Side-chain requirements of a minibinder against an ArsR family regulator

A lone phenylalanine stands out in the arginine-rich binding site of the target, a DNA-binding transcriptional regulator of the ArsR family from Mycobacteriales.

Target sequence: MGRASADPPHTPSLVHPAAPDQAHLDAATGTFRMLSDPTRLHILWLLADAEADVSALIEAVGASRTAVSQHLAKLRFTGLVETRREGRRIIYRIRDGHLARLVREGLNHADHVVTGEPPHS

Starting sequence of the 88-residue minibinder: SGKAVKMLESFLETALEIKKEPSADVADAKIGFIKVILEEIETGKEKLSFEKRRIILEKALELLEKGKDPADPEEYKATIKKVKSALQ

In the starting model, this phenylalanine, Phe77, lay against the binder's first helix. The binder's second helix ran along the target's helical surface from Arg65 to Phe77, while the loop between these two binder helices met target Arg85 and Arg88. All structures and effects described here were computed, and none was confirmed by experiment. Each variant was made from and compared with the working design, the best up to that point, and its edits were kept only if it scored higher.

1. The first variant changed glutamate 21 to glutamine in the binder's loop, where Glu21 had formed a salt bridge and a backbone hydrogen bond with target Arg85. The edit was predicted to diminish binding. No reliable bound arrangement emerged, and in this setting the negative charge may have helped to position the loop.

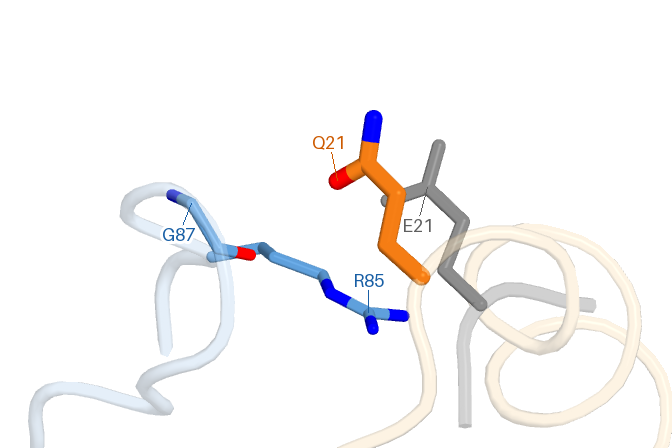
Glutamate 21 to glutamine, overlaid on the earlier pose, with the old side chain in gray, the new one in orange, and target Arg85 and Gly87 in blue. Here and below, any dashes link polar atoms that lie close in one sampled model; the text follows the consensus of the predictions, so the two can differ.

2. In the second helix, lysine 35 to leucine replaced a side chain resting against target Gln70. This variant scored above the start and became the working design. Leu35 kept the same partner, suggesting that a nonpolar side chain covered the glutamine better than a flexible cation did on this basic surface.

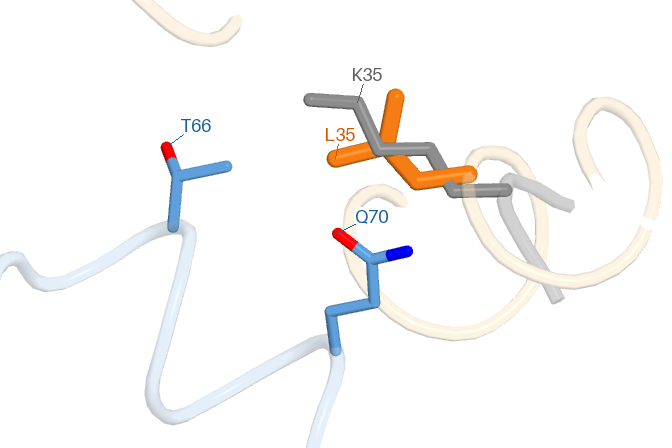
Lysine 35 to leucine, with target Thr66 and Gln70.

3. Serine 10 to proline and aspartate 28 to glutamine were made together. Ser10, in the first helix, had no lasting target contact, whereas Asp28, in the second, touched target Val54, formed a salt bridge with Arg65 and made a backbone hydrogen bond with Ser69. Predicted affinity was far lower, and the binder could not be placed with confidence. Helix disruption by proline and loss of the salt bridge were both plausible causes, but could not be separated.

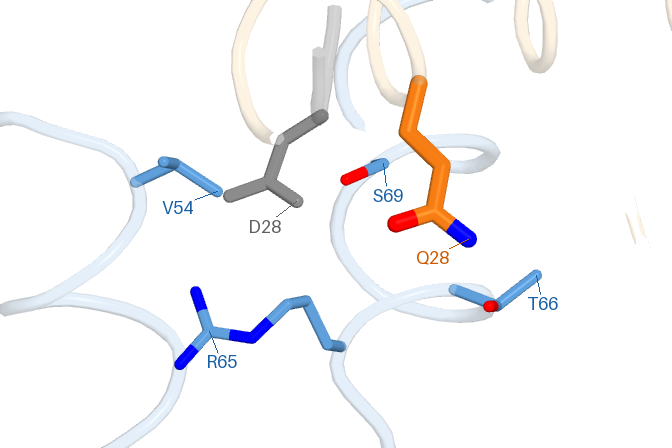
Aspartate 28 to glutamine, overlaid on the earlier pose beside target Val54, Arg65, Thr66 and Ser69.

4. Leucine 35 to glutamine put a polar side chain at the position facing target Gln70. The edit was expected to reduce affinity. Gln35 still reached Gln70, but binder Glu39 lost its hydrogen bond to that residue and binder Phe33 parted from target Ala73. Leucine probably seated this stretch of helix better.

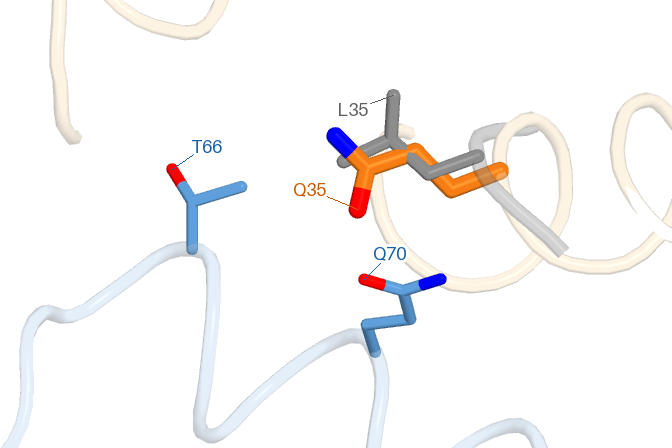
Leucine 35 to glutamine, next to target Thr66 and Gln70.

5. Valine 36 to aspartate altered a second-helix residue that leaned on target Lys74. It was predicted to impair binding severely, and no dependable pose was found. Despite the nearby positive charge, the position seemed to need nonpolar contact, perhaps because a carboxylate would have to shed water to fit.

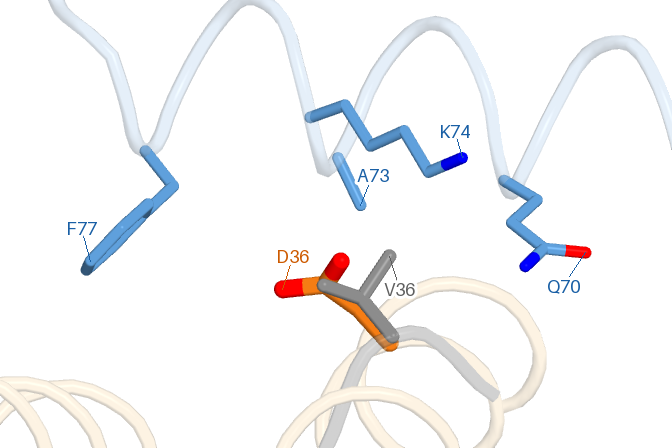
Valine 36 to aspartate, set on the earlier pose among target Gln70, Ala73, Lys74 and Phe77.

6. Lysine 6 to alanine shortened a first-helix side chain with no consistent partner on the target. Predicted affinity was essentially unchanged, and the edit was not kept. Ala6 likewise found no partner, so the long side chain appeared dispensable. The backbone hydrogen bond between binder Asp28 and target Ser69 disappeared without evident cost.

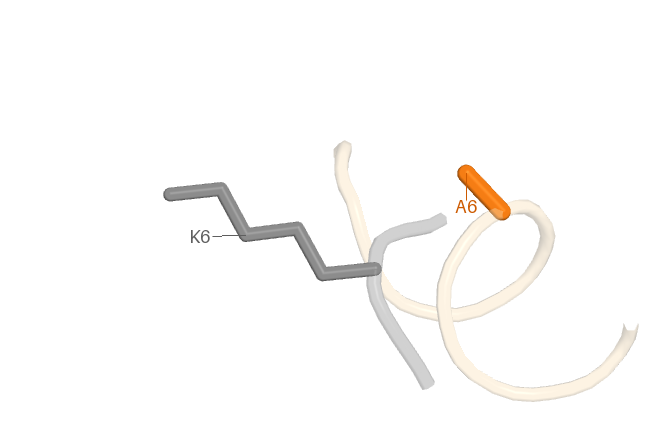
Lysine 6 to alanine, with the old binder overlaid on the new pose and no target residue close enough to draw.

7. Valine 26 to alanine trimmed a residue early in the second helix that only grazed target Ile90. The edit was predicted to boost binding and entered the working design. Ala26 touched Ile90 just as lightly, so the contacts did not explain the gain. Alanine's greater preference for helices may have steadied this segment.

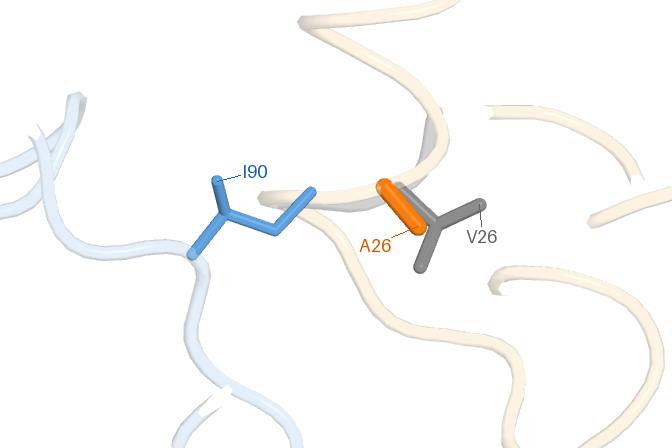
Valine 26 to alanine, beside target Ile90.

8. Aspartate 28 to phenylalanine placed an aromatic ring where the acid had paired with target Arg65 and contacted Val54 and Ser69. The variant scored far below the working design. Phe28 lay against all of these and target Ile58, but the binder shifted and its Met7 left target Phe77. The added bulk apparently could not substitute for the salt bridge.

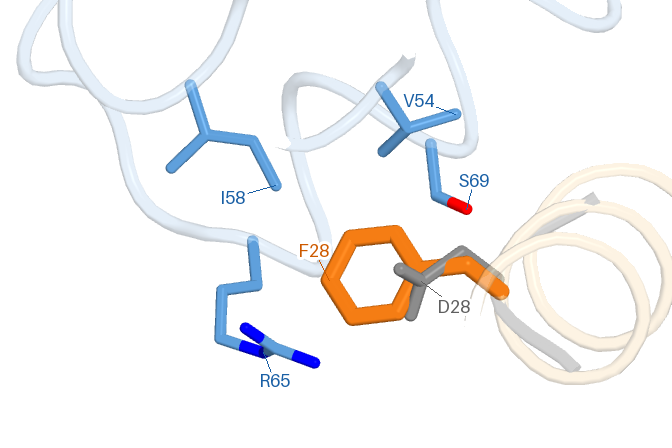
Aspartate 28 to phenylalanine, among target Val54, Ile58, Arg65 and Ser69.

9. In the loop, serine 23 to glutamate replaced a small residue that nestled against target Arg88 and hydrogen-bonded to its backbone. This was expected to reduce affinity sharply. Glu23 held no stable contact, and binder Glu21 lost its backbone hydrogen bond with target Arg85. A short hydroxyl side chain probably fitted where a longer acid could not.

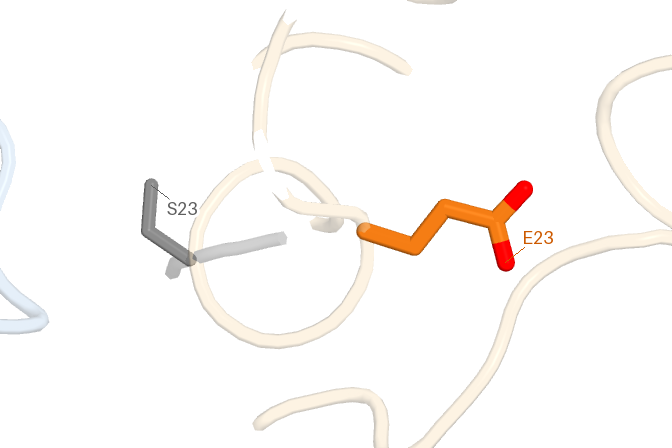
Serine 23 to glutamate, with the old binder superimposed on the new pose and no target residue in drawing range.

10. Aspartate 25 to leucine changed a second-helix residue that touched target Arg89 and Ile90 and hydrogen-bonded to the Ile90 backbone, while lying near the like charge of target Asp53. Predicted affinity was much lower, and the binder's placement became uncertain. The hydrogen bond, which a leucine side chain cannot make, likely outweighed any relief from repulsion.

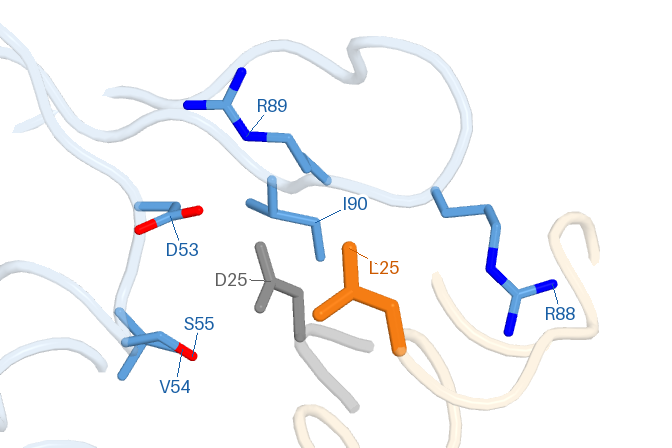
Aspartate 25 to leucine, laid on the earlier pose with target Asp53, Val54, Ser55, Arg88, Arg89 and Ile90.

11. Proline 22 to glycine altered a loop residue that merely brushed target Arg88. The result scored below the working design. Gly22 had no persistent contact, and the backbone hydrogen bond from binder Glu21 to target Arg85 was lost, although binder Leu35 gained contact with target Thr66. Proline's rigidity may have held its neighbours in register.

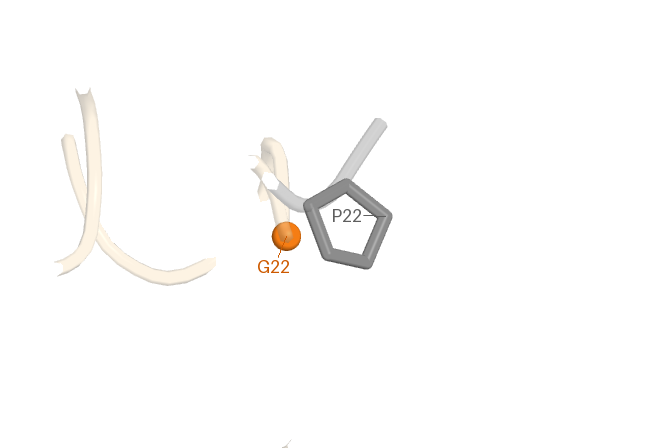
Proline 22 to glycine, with no target residue near enough to show.

12. Methionine 7 to glutamine changed a first-helix residue lying against target Phe77. The edit was predicted to impair binding. Gln7 stayed on the ring, and new contacts joined binder Leu8, Phe11 and Ile18 to target Phe77, Ala73 and Arg85, respectively, while binder Phe33 left target Arg76. A polar amide was presumably a poorer partner than methionine for the aromatic surface.

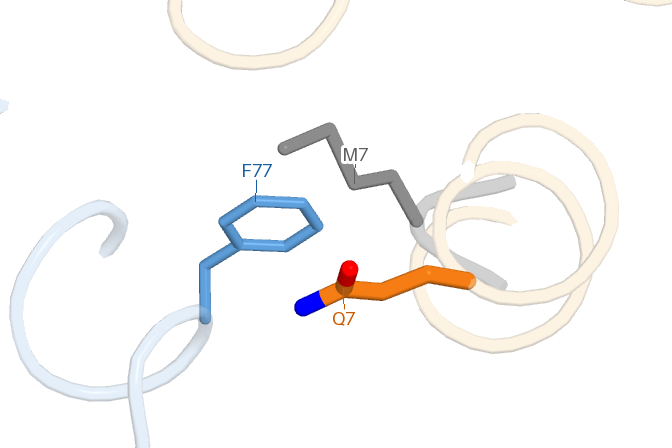
Methionine 7 to glutamine beside target Phe77, with the old binder overlaid on the new pose.

13. Isoleucine 18 to glutamine was combined with glutamate 21 to threonine. Ile18, late in the first helix, had scarcely reached target Arg85, with which Glu21 made a backbone hydrogen bond. Together the edits were expected to enhance affinity, and both were carried forward. Gln18 met target Ile90, and Thr21 settled against target Arg85 and Arg88. Binder Leu35 gained a backbone hydrogen bond with target Gln70, as binder Asp28 lost its own with Ser69. Closer packing may have made the charge at position 21 unnecessary, although neither edit could be credited alone.

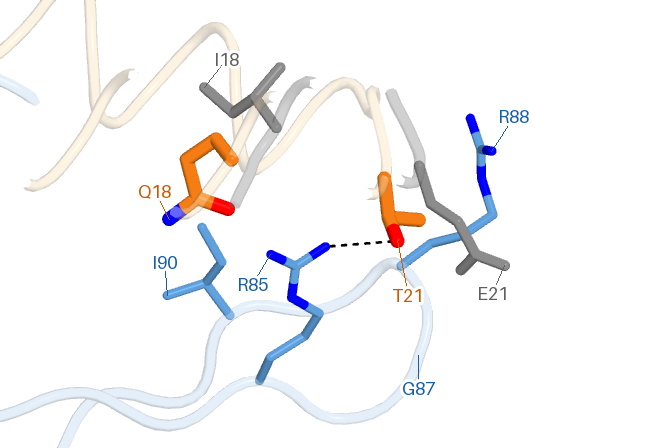
Isoleucine 18 to glutamine and glutamate 21 to threonine, with target Arg85, Gly87, Arg88 and Ile90.

14. Aspartate 28 to leucine put a nonpolar side chain of similar shape in place of the acid that touched target Val54 and paired with Arg65. It was predicted to diminish binding greatly, and yielded no trustworthy pose. Alongside the earlier variants here, this pointed to a need for the negative charge.

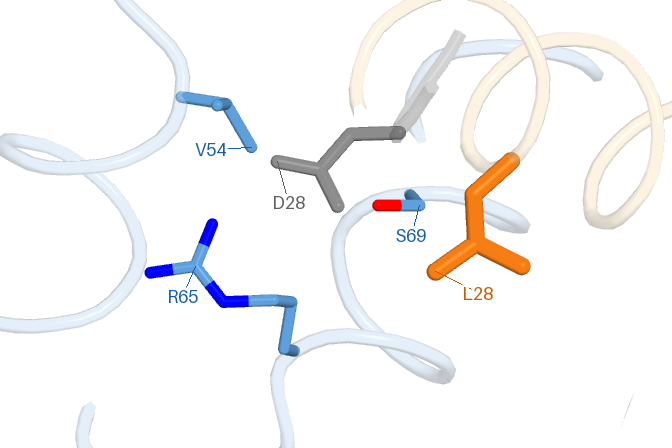
Aspartate 28 to leucine, placed on the earlier pose near target Val54, Arg65 and Ser69.

15. Lysine 19 to aspartate reversed a first-helix charge that had no regular contact with the target. The variant scored about level with the working design and was set aside. Asp19 also stayed unengaged, which probably explained the tolerance, although binder Glu17 and Leu35 lost their backbone hydrogen bonds to the target and binder Asp28 left Val54.

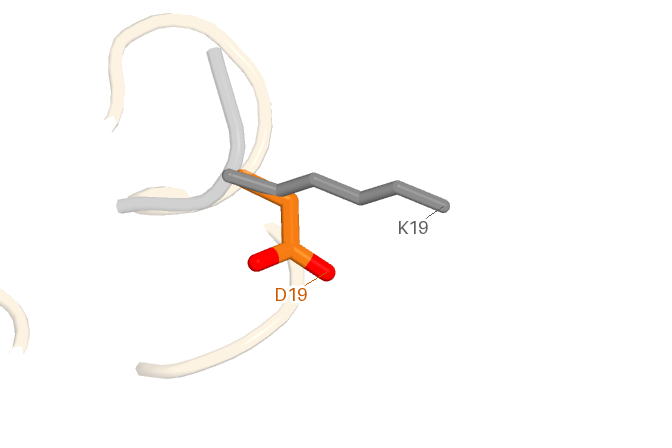
Lysine 19 to aspartate, with no target residue within drawing distance.

16. Glutamate 17 to tyrosine replaced a first-helix acid that formed a salt bridge with target Arg76 and a backbone hydrogen bond with Arg85. Predicted affinity was far lower. Tyr17 found no steady partner, the binder moved, and its Leu35 lost the backbone hydrogen bond with target Gln70. The glutamate had likely helped to fix the binder's orientation.

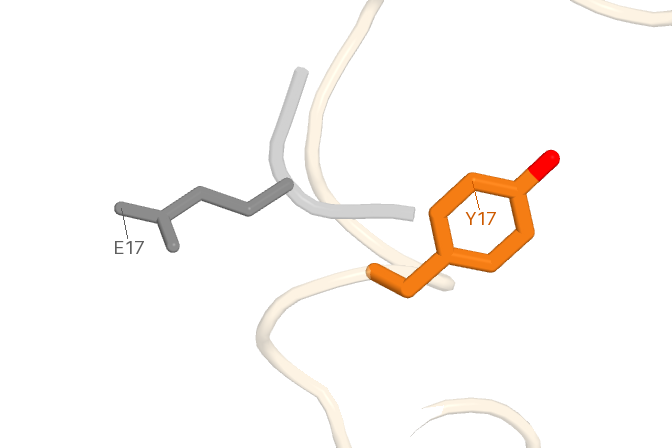
Glutamate 17 to tyrosine, with the old binder laid on the new pose and no target residue close enough to appear.

17. Lysine 6 to glycine removed a side chain that by now rested on target Phe77. The edit was expected to reduce affinity substantially. Gly6 made no lasting contact, and binder Lys3 also left Phe77 as binder Leu8 moved onto it. Because alanine had been tolerated earlier, weakening of the helix by glycine seemed the likelier cause, though the lost contact may have contributed.

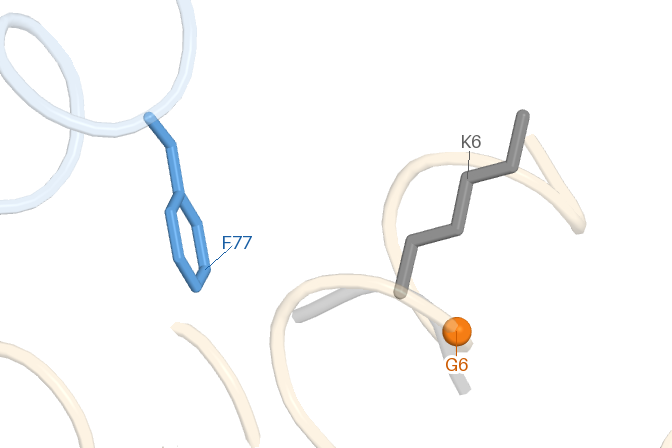
Lysine 6 to glycine, near target Phe77.

18. Leucine 35 to serine shrank the residue that lay against target Gln70 and shared a backbone hydrogen bond with it. This variant scored far below the working design. Ser35 retained the contact but not the bond, and binder Glu75 left target Thr66, while binder Glu17 gained a salt bridge with target Arg85. As with lysine and glutamine, a polar side chain appeared to serve less well than leucine's nonpolar bulk.

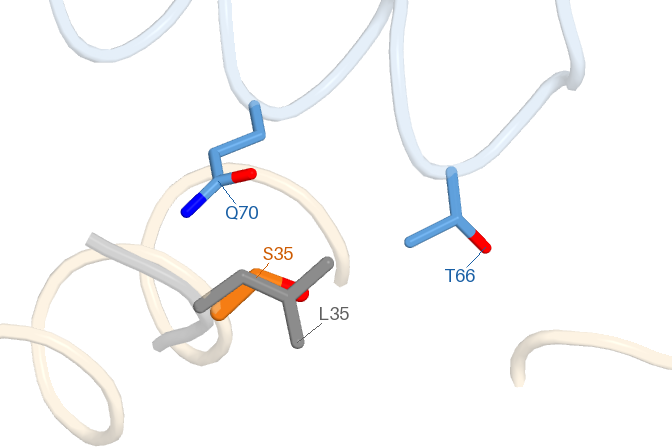
Leucine 35 to serine, alongside target Thr66 and Gln70.

19. Threonine 21 to lysine changed the loop residue tucked against target Arg85 and Arg88. It was predicted to impair binding strongly. Lys21 kept no stable contact, and binder Glu17 lost its backbone hydrogen bond with Arg85. Binder Ala4 and Leu8 replaced Lys3 and Lys6 on target Phe77, and binder Glu75 gained a hydrogen bond to target Thr66. The arginines probably repelled the new positive charge.

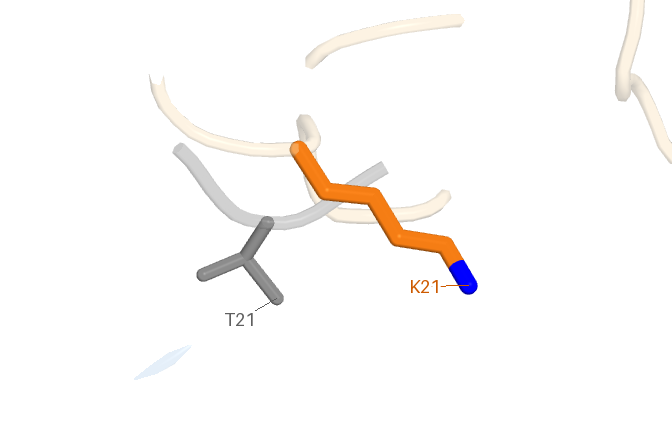
Threonine 21 to lysine, with the old binder overlaid on the new pose and no target residue near enough to draw.

The best design overall was variant 13, which carried isoleucine 18 to glutamine, glutamate 21 to threonine, valine 26 to alanine and lysine 35 to leucine. It scored far above the start, and its interface was predicted with confidence.

Final sequence: SGKAVKMLESFLETALEQKKTPSADAADAKIGFILVILEEIETGKEKLSFEKRRIILEKALELLEKGKDPADPEEYKATIKKVKSALQ

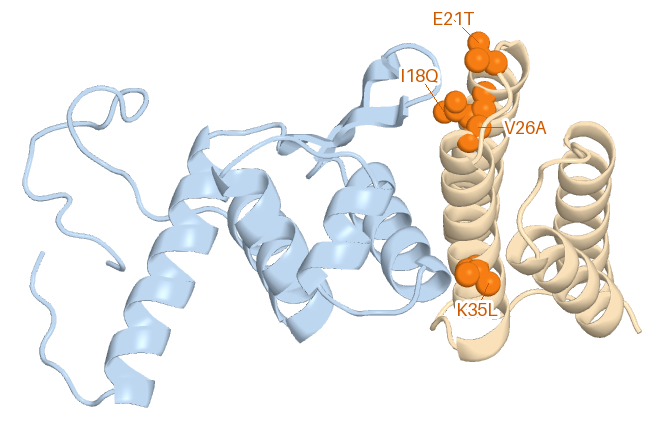
The whole final complex, with the target in pale blue, the binder in pale orange and the side chains that differ from the start as orange spheres.

Against this target, the predictions favored precisely placed acids and short hydrogen-bonding side chains. Binder Glu17 and Asp28 paired with target Arg76 and Arg65, while binder Ser23 and Asp25 engaged the target backbone at Arg88 and Ile90. Nonpolar residues were preferred along the target's helical surface, with binder Met7 on Phe77, Leu35 on Gln70, and Val36 on Ala73 and Lys74. Around the binder's loop, the predictions favored Gln18 and Thr21 as a pair, together with Pro22 and Ala26, which probably acted through backbone shape.

They disfavored exchanging the anchoring acids for hydrophobic or aromatic residues, making the nonpolar contacts polar, putting lysine at binder position 21, and introducing glycine at positions 6 or 22. Nor was negative charge useful everywhere on this basic surface: new acids at binder positions 23 and 36 were both predicted to diminish binding greatly, even with an arginine or lysine of the target close by.